Substitutions in a nanobody against a DUF1320 domain-containing protein

The target is a DUF1320 domain-containing protein from Oscillospiraceae.

Target sequence: MSCWEVKDYLGELTDISAYKEEEILPLCRSCIKEIDSRLKPDADREDFRVIAAAAGLAYYKLALKKSSLESEPSITSFKAGDVSIEQDSKTVEDFLERAKDFYDKKSADIIPLCKDDSFAFNQIKVM

Starting nanobody: DVQLVESGGGLVQPGGSLRLSCAASESDISSYGMAWYRQGPGEQRELVAVIFSSGITDYADSVKGRFTISRDNAKNMVYLLMSNLRPEDTAVYYCNRIGQGPWGQGTQVTVSS

Modelled complex:
Amino acid sequence: MSCWEVKDYLGELTDISAYKEEEILPLCRSCIKEIDSRLKPDADREDFRVIAAAAGLAYYKLALKKSSLESEPSITSFKAGDVSIEQDSKTVEDFLERAKDFYDKKSADIIPLCKDDSFAFNQIKVM
Amino acid sequence: DVQLVESGGGLVQPGGSLRLSCAASESDISSYGMAWYRQGPGEQRELVAVIFSSGITDYADSVKGRFTISRDNAKNMVYLLMSNLRPEDTAVYYCNRIGQGPWGQGTQVTVSS
């Protein structure tokens, strides 16, 4: 799978036009390496499920980064007495949860292609 | 306005454990997703663990298998159980609703031999 295939899929999931290539391409390459490290040596890296899992991971990492940085209230919200930080928090939470759900589903789709010890290692780490 | 107070940090040896607490005093946080963040010296703040309002949890890769986020809605509390601590876990830890600011003072965790 190529960095360009993953980037193209990521662009279908979320608008990446505001990001510089120097931010997006390293992210995509990092996600490819992470997915590849879980795959069996003989797994087809051009399998659509593998490409989707790498793109899903990139999507979730962008969502995590946005959730850490997007928290400043707009100056225009001063006029509405009922505008609350709760609405902004719930919007960010919904976006992050959708991104996680997407990645979890795509990650599950590649389980048959993954090394057996990647499951055992992950179970130990979750403890 | 929600006021969140982090506590439970301290100095601990590598391999040790700590439990961080996050107390909300002025509003019910039980219907919101909550998260723990950390910021090491000269580093950007990073998300460490999240617990969604649905109860689903997730973690940064660097802490998966070592940290556990939980909540007690009756006490209006969020927790971070940290085990098998490493020097790179040294940071100020912050609790907040997902995507919220401003940030509190946090609680310092120092992992040193």

Nothing here was measured in a lab: the structures and the binding outcomes are all computed predictions.

1. In silico, G33I/S53K/T57D/Q100Y should raise affinity for the target. All four substitutions are carried forward as the running best. (Numbers simply count along each chain, not by an antibody scheme.) In CDR1, I33 keeps the backbone H-bond that G33 made to the target's E93 and adds packing on E93, L96 and E97. In CDR2, S53 had H-bonded to E93, while K53 forms a salt bridge with the target's E97 and packs on it. T57 only grazed the target's K100, and D57 has no lasting contact. In CDR3, Q100 H-bonded to the backbone of the target's I85 and packed on I85 and S89. Y100 still packs on I85, and its own backbone now H-bonds to S89. The pose also moves, and the binder's R97 picks up a salt bridge with E93. A likely reason for the gain is more positive charge and greasy surface against this acidic helix, but the four substitutions can't be separated.

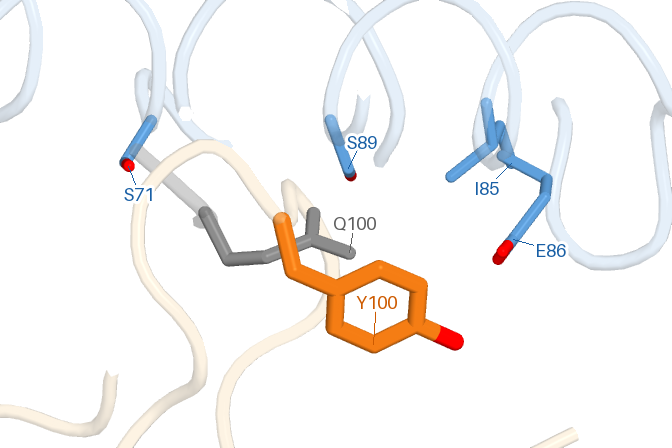
Close-up of Q100Y, with the old side chain in gray, the new one in orange and the target's S71, I85, E86 and S89 in blue. Dashes in these pictures mark polar contacts in a single prediction; some don't hold up in repeat predictions, and the text doesn't count them.

2. Per the model, G99V/Y100L probably lowers affinity for the target. Neither is kept. Both sit in CDR3. G99 had a backbone H-bond to the target's S89, and V99 replaces it with packing on S89, V92 and E93. Y100 loses its packing on I85 and its backbone H-bond to S89, and L100 makes only loose contact with the target's S67, S68 and E70. The pose shifts again, and the binder's K53 trades its salt bridge with E97 for one with E93. The lost H-bonds may outweigh the new greasy contact, though the pair doesn't show which substitution matters more.

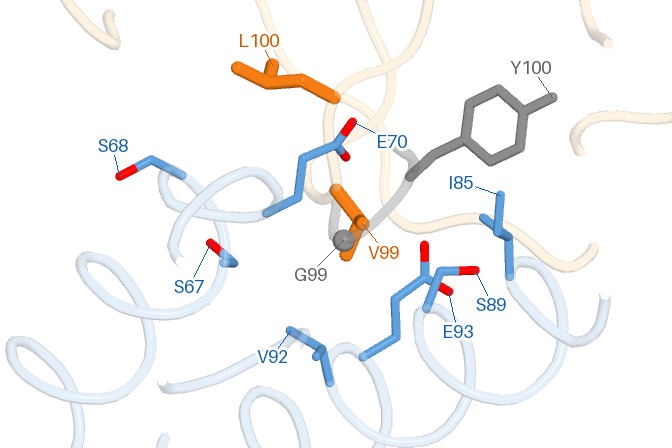
Close-up of G99V and Y100L, with the target's S67, S68, E70, I85, S89, V92 and E93.

3. For this binder, Y32R is predicted to be binding-neutral. The running best keeps Y32. This CDR1 tyrosine has only slight contact with the target's E93, whereas R32 forms a salt bridge with it, as opposite charges should. At the same time, the binder's R97 loses its own salt bridge and packing with E93. One plausible reading is that one arginine takes over from the other, leaving little net gain.

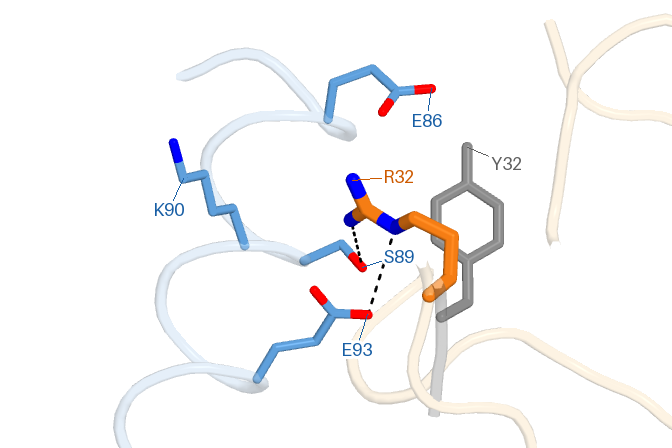
Close-up of Y32R, with the target's E86, S89, K90 and E93.

4. The binder with D58L/Y100I should bind the target far less avidly than the running best, by prediction. Both substitutions are dropped. In CDR2, D58 H-bonds to the target's Y60 and packs on it. In CDR3, Y100 packs on I85 and H-bonds to S89 through its backbone. The model can't place this variant reliably, so there are no new contacts to read. Leucine's side chain can't H-bond to Y60, which may be part of the problem, but Y100I changed too and the blame can't be divided.

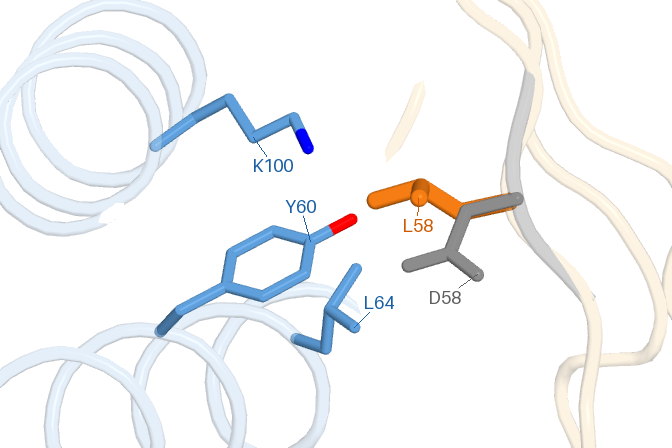
Close-up of D58L, with the variant laid onto the earlier design's pose and the target's Y60, L64 and K100 drawn.

5. The I33V/F52L/Y100L/P102S variant is predicted to bind the target much worse. The running best stands. In that design, I33 packs on the target's E93, L96 and E97, and F52 in CDR2 packs on Y60, L96 and K100. Y100 and P102, both in CDR3, pack on I85. The variant has no trustworthy pose, so what the new side chains do is unknown. Three of the four replacements are still hydrophobic, so greasiness alone doesn't seem to be enough. Which substitution does the damage can't be told from this round.

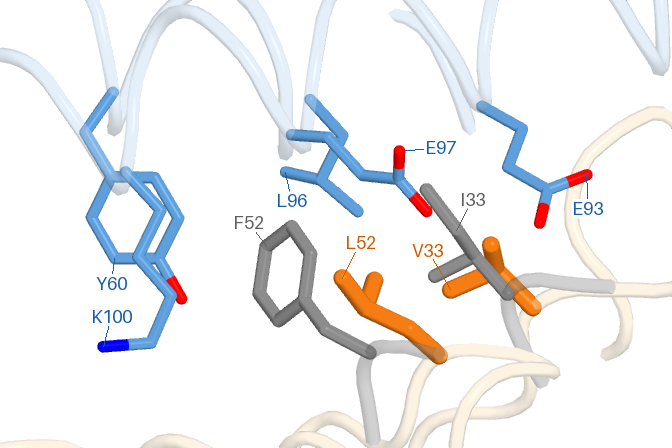
Close-up of I33V and F52L, with the target's Y60, E93, L96, E97 and K100.

6. In silico, I56D should raise affinity for the target. It joins the running best. I56, in CDR2, had only marginal contact with the target's K100. D56 packs on K100 and forms a salt bridge with it, although it also sits near the like-charged D104. Being a single substitution, this is a clean comparison: the likely reason is that an acid suits a lysine better than a greasy side chain does, and that this outweighs the nearby D104.

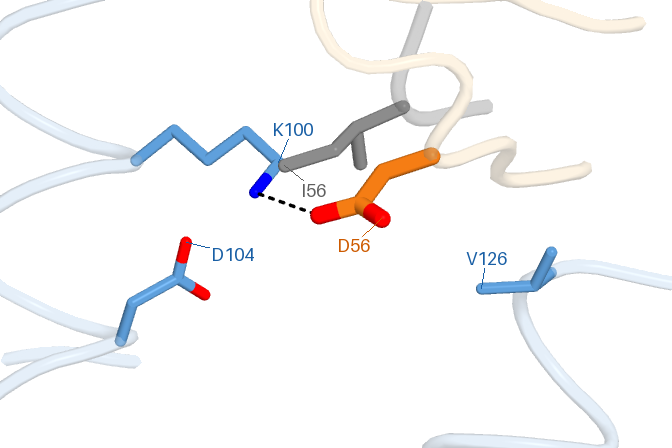
Close-up of I56D, with the target's K100, D104 and V126.

7. Per the model, S31K probably does not alter affinity for the target. The running best keeps S31. Both the CDR1 serine and its lysine replacement touch the target's E93 only lightly, so the added positive charge never finds a firm partner. Elsewhere, the binder's Y37 gains an H-bond to the backbone of the target's S67, while K53 loses its packing on E97 and R97 loses its salt bridge with E93. These small shifts may roughly cancel.

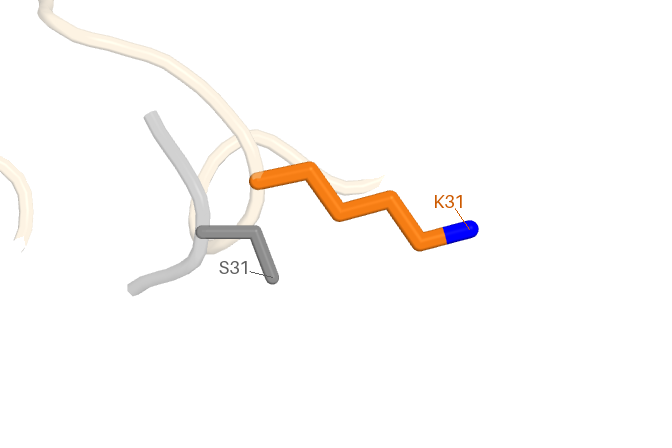
Close-up of S31K, where no target residue is close enough to be drawn.

8. For this binder, D58N/I98L is predicted to hinder binding severely. Neither substitution is kept. D58 H-bonds to the target's Y60 and packs on it, while I98 in CDR3 packs on S67, E93 and L96. The variant can't be placed with confidence. Asparagine can still H-bond, and leucine is as greasy as isoleucine, so the known contacts don't explain so large a drop. Nor can the two substitutions be told apart.

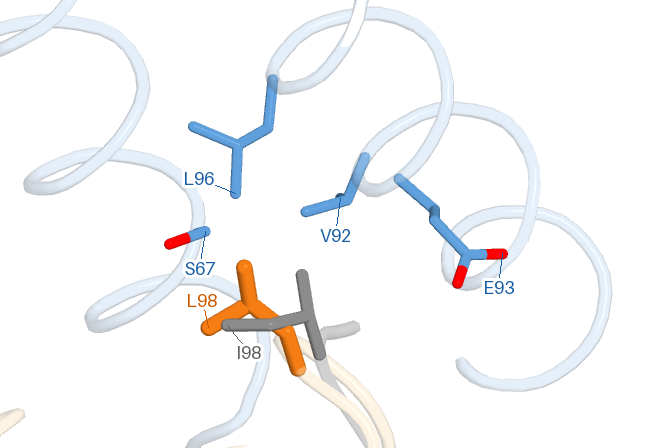
Close-up of I98L, with the variant laid onto the earlier design's pose and the target's S67, V92, E93 and L96 drawn.

9. The binder with I33V/G99L/Y100E/G101D should bind the target less avidly than the running best, by prediction. None of the four is adopted. V33 keeps the backbone H-bond to the target's E93 but loses the packing on L96. L99 packs on the target's S67, L69 and V92, where G99 made only light contact. E100 H-bonds to S89 and packs on it, and D101 touches nothing steadily. The pose moves as well. So several contacts are gained, yet the prediction falls. One possible reason is the two new negative charges in CDR3, close to a target surface that already carries E86 and E93. The round doesn't isolate them.

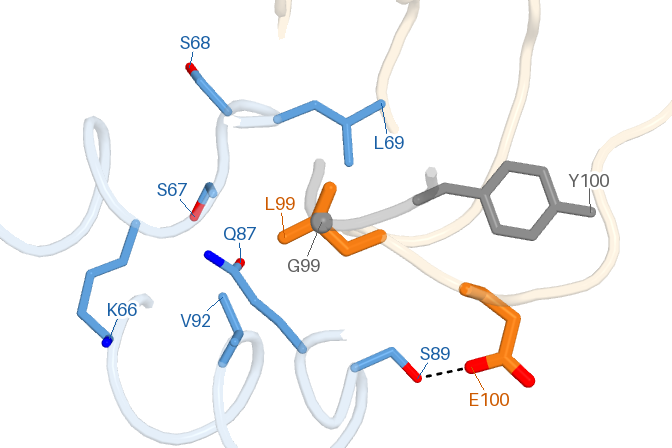
Close-up of G99L and Y100E, with the target's K66, S67, S68, L69, Q87, S89 and V92.

10. The I33P/D57N variant is predicted to bind the target worse. The running best is unchanged. I33 had a backbone H-bond to the target's E93 and packed on E93, L96 and E97, but P33 packs on E93 alone. The binder's K53 also loses its packing on E97. At the edge of CDR2, D57 brushed the target's K125, V126 and M127, and N57 only brushes Q123. The thinner contact around position 33 is a reasonable suspect, but the two substitutions were made together.

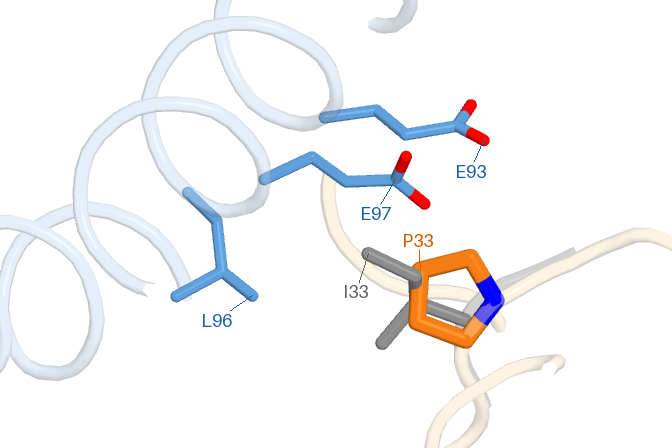
Close-up of I33P, with the target's E93, L96 and E97.

11. In silico, I33K/D57I/G99Q/Y100T should sharply lower affinity for the target. All four are left out. I33 is the only one of these positions with firm contacts in the running best: the backbone H-bond to the target's E93 and packing on E93, L96 and E97. D57, G99 and Y100 touch the target lightly. The variant has no dependable pose. A lysine at 33 might look inviting beside two glutamates, but it would put a charge where isoleucine meets L96. That may count against it, though this mix can't prove it.

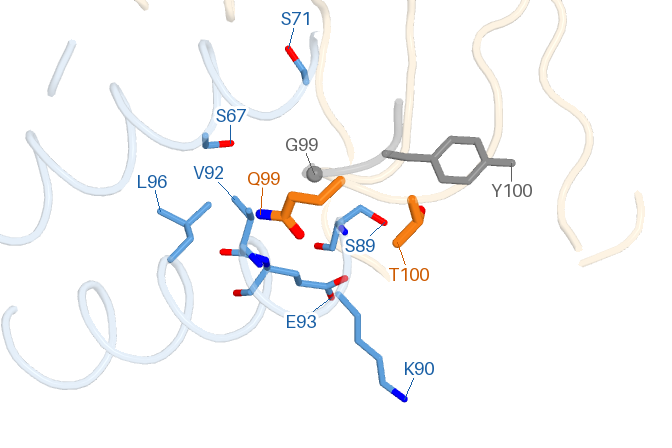
Close-up of G99Q and Y100T, with the target's S67, S71, S89, K90, V92, E93 and L96.

12. Per the model, I33Y probably lowers affinity for the target by a wide margin. I33 stays. This one is instructive because Y33 appears to lose nothing of its own: it keeps the backbone H-bond to the target's E93 and the packing on E93, L96 and E97, and it adds an H-bond to E97. What disappears is the neighboring K53's packing and salt bridge with E97. The larger tyrosine may be crowding the lysine out, which would cost more than the new H-bond returns.

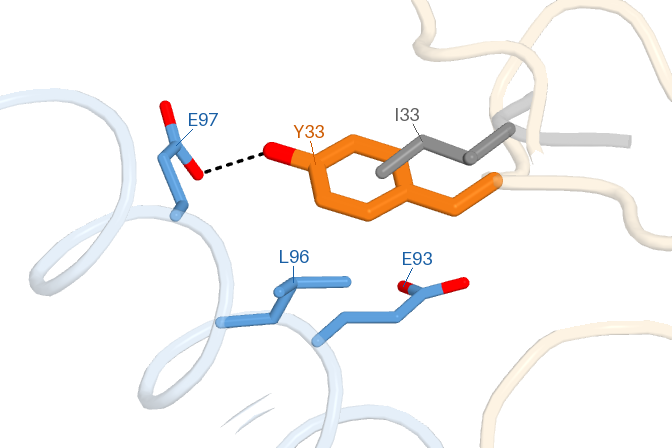
Close-up of I33Y, with the target's E93, L96 and E97.

13. For this binder, D57P is predicted to be binding-neutral. D57 is retained. The aspartate has only light contact with the target's K125, V126 and M127, and the proline has no steady contact at all. With so little there to lose, an unchanged prediction makes sense.

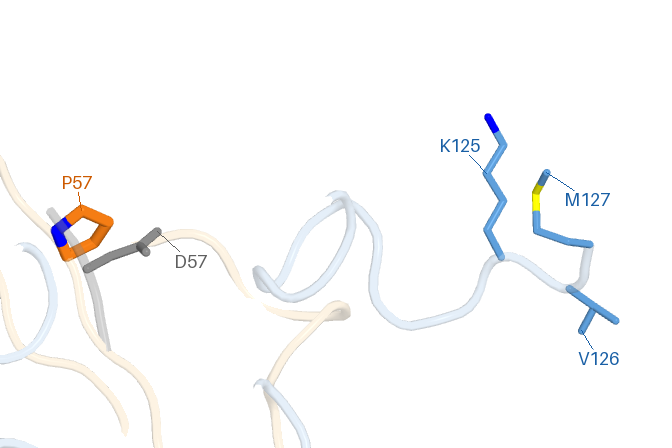
Close-up of D57P, with the target's K125, V126 and M127.

14. The binder with Y32Q/K53N should bind the target less avidly than the running best, by prediction. Both substitutions are rejected. Y32 and Q32 alike make just light contact with the target's E93. K53 packs on E97 and forms a salt bridge with it, while N53 hardly reaches it. Asparagine carries no charge, so the lost salt bridge is the likelier cause, but the pair doesn't isolate it.

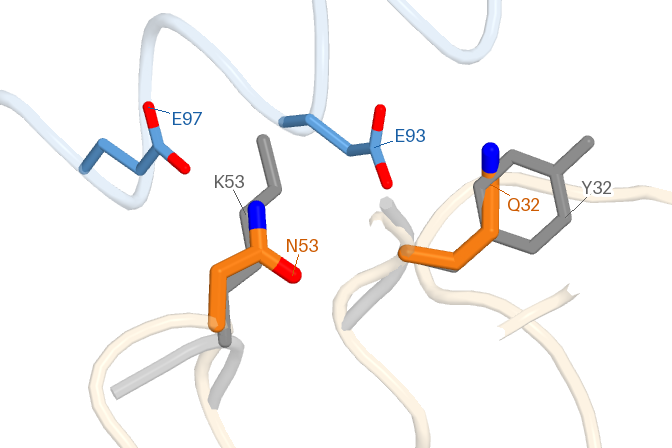
Close-up of K53N and Y32Q, with the target's E93 and E97.

15. The D28I/Y32R variant is predicted to bind the target better. Both substitutions enter the running best. In CDR1, R32 forms salt bridges with the target's E86 and E93, H-bonds to S89 and packs on E93, where Y32 had only light contact with E93. Position 28 has no steady contact with either residue. K53 now reaches E93 as well as E97, while R97 gives up its salt bridge with E93. The extra pairing of opposite charges probably helps. Y32R alone was neutral in round 3, but that was before I56D, so what D28I contributes stays open.

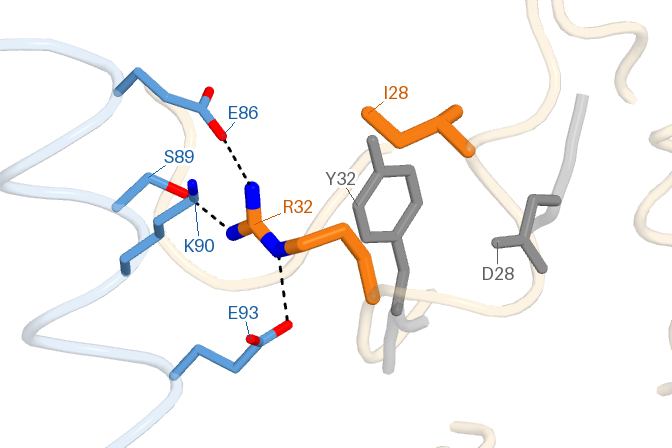
Close-up of Y32R and D28I, with the target's E86, S89, K90 and E93.

16. In silico, K53Y should lower affinity for the target. The running best keeps K53. The lysine has salt bridges with the target's E93 and E97 and packs on E97. Y53 still packs on both glutamates and H-bonds to E93, so contact is not lacking. What's missing is the positive charge, which is probably what this acidic spot rewards. That also fits the result with asparagine in round 14.

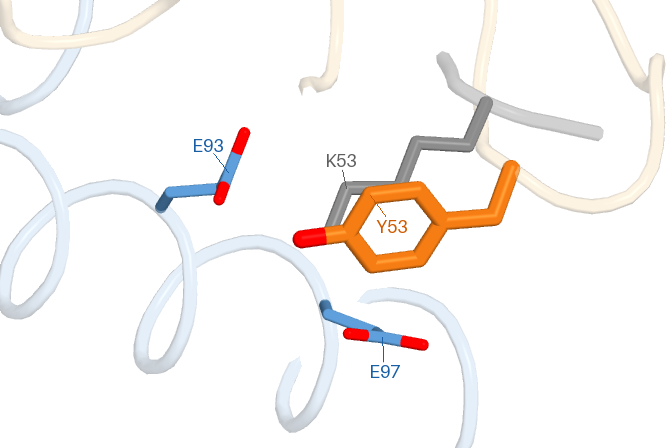
Close-up of K53Y, with the target's E93 and E97.

17. Per the model, F52S probably lowers affinity for the target by a wide margin. F52 stays. The phenylalanine packs on the target's Y60, L96 and K100, but the small, polar serine has no steady contact, and D56 beside it loses its packing on K100. Losing a large aromatic side chain from a greasy patch is the likely reason, and here a single substitution isolates it.

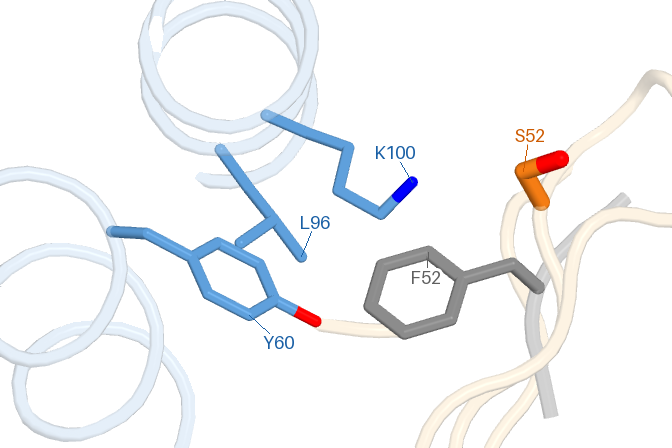
Close-up of F52S, with the target's Y60, L96 and K100.

18. For this binder, D57I is predicted to be binding-neutral. D57 remains. In the current running best, the aspartate does form a salt bridge with the target's K125, and I57 loses it without gaining any steady contact. Small packing changes elsewhere go both ways. The salt bridge therefore seems to contribute little, in keeping with the neutral proline in round 13.

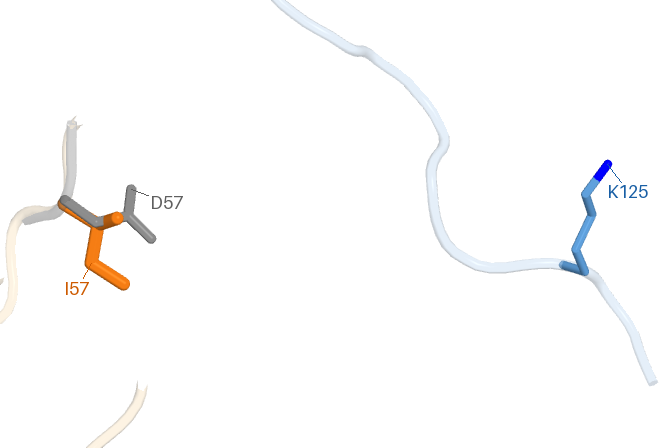
Close-up of D57I, with the target's K125.

19. The binder with F52Y/R97S should bind the target far less avidly than the running best, by prediction. Neither is kept. Y52 looks fine on paper: it still packs on the target's Y60, L96 and K100, and it adds an H-bond to Y60. In CDR3, however, R97 has a salt bridge with E86, and S97 has no steady contact. Losing that positive charge is the more visible cost, but the contacts can't rule out a penalty from F52Y.

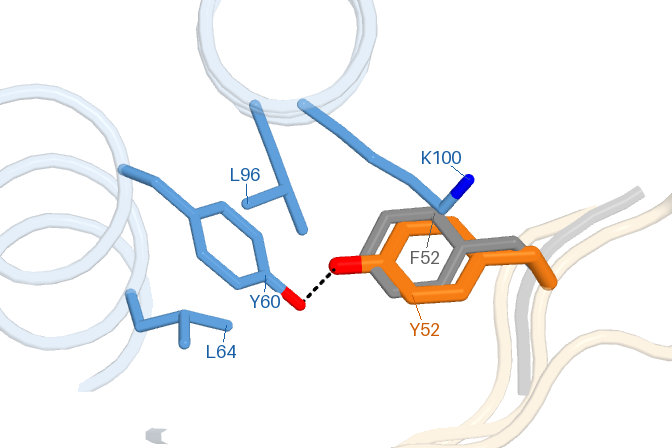
Close-up of F52Y, with the target's Y60, L64, L96 and K100.

The overall best is therefore the design from round 15, which carries D28I/Y32R/G33I/S53K/I56D/T57D/Q100Y relative to the start. It is predicted to bind far better than the starting nanobody, with moderate confidence in the modelled interface.

Best design: DVQLVESGGGLVQPGGSLRLSCAASESIISSRIMAWYRQGPGEQRELVAVIFKSGDDDYADSVKGRFTISRDNAKNMVYLLMSNLRPEDTAVYYCNRIGYGPWGQGTQVTVSS

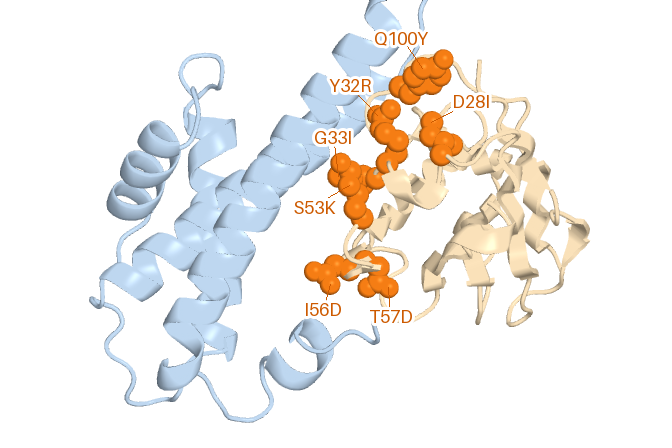
The whole final complex, with the target in pale blue, the binder in pale orange and the side chains that differ from the start shown as orange spheres.

So what does this target want from a binder? The predictions favor matching its charges and filling its greasy patch. Across from the target's E86, E93 and E97, they favor positive side chains. K53 is the best supported, since tyrosine alone did worse there and asparagine did worse in a pair. R32 helps alongside D28I, and R97 looks worth keeping, although it was only tested together with F52Y. Across from K100 they favor an acid, and I56D shows that on its own.

For the patch formed by Y60, L96 and K100, position 52 needs a large aromatic. Serine fails there by itself, leucine fails in a group, and tyrosine is unresolved. Position 33 favors isoleucine: tyrosine alone is much worse, and valine, proline and lysine appear only in combinations that lose.

D58, I98, G99 and Y100 are best left alone. Every change tried at them after round 1 came in a losing combination, so the caution is sensible but none of these positions is proven individually. Position 57 looks free, as isoleucine and proline are both neutral, and S31 tolerates lysine.

What to avoid is swapping K53 for a neutral side chain, crowding it from position 33, or shrinking F52. Extra acids in CDR3 are also a doubtful bet. And don't judge a substitution by its own new contacts alone: I33Y and K53Y both gain an H-bond and are still predicted to bind worse.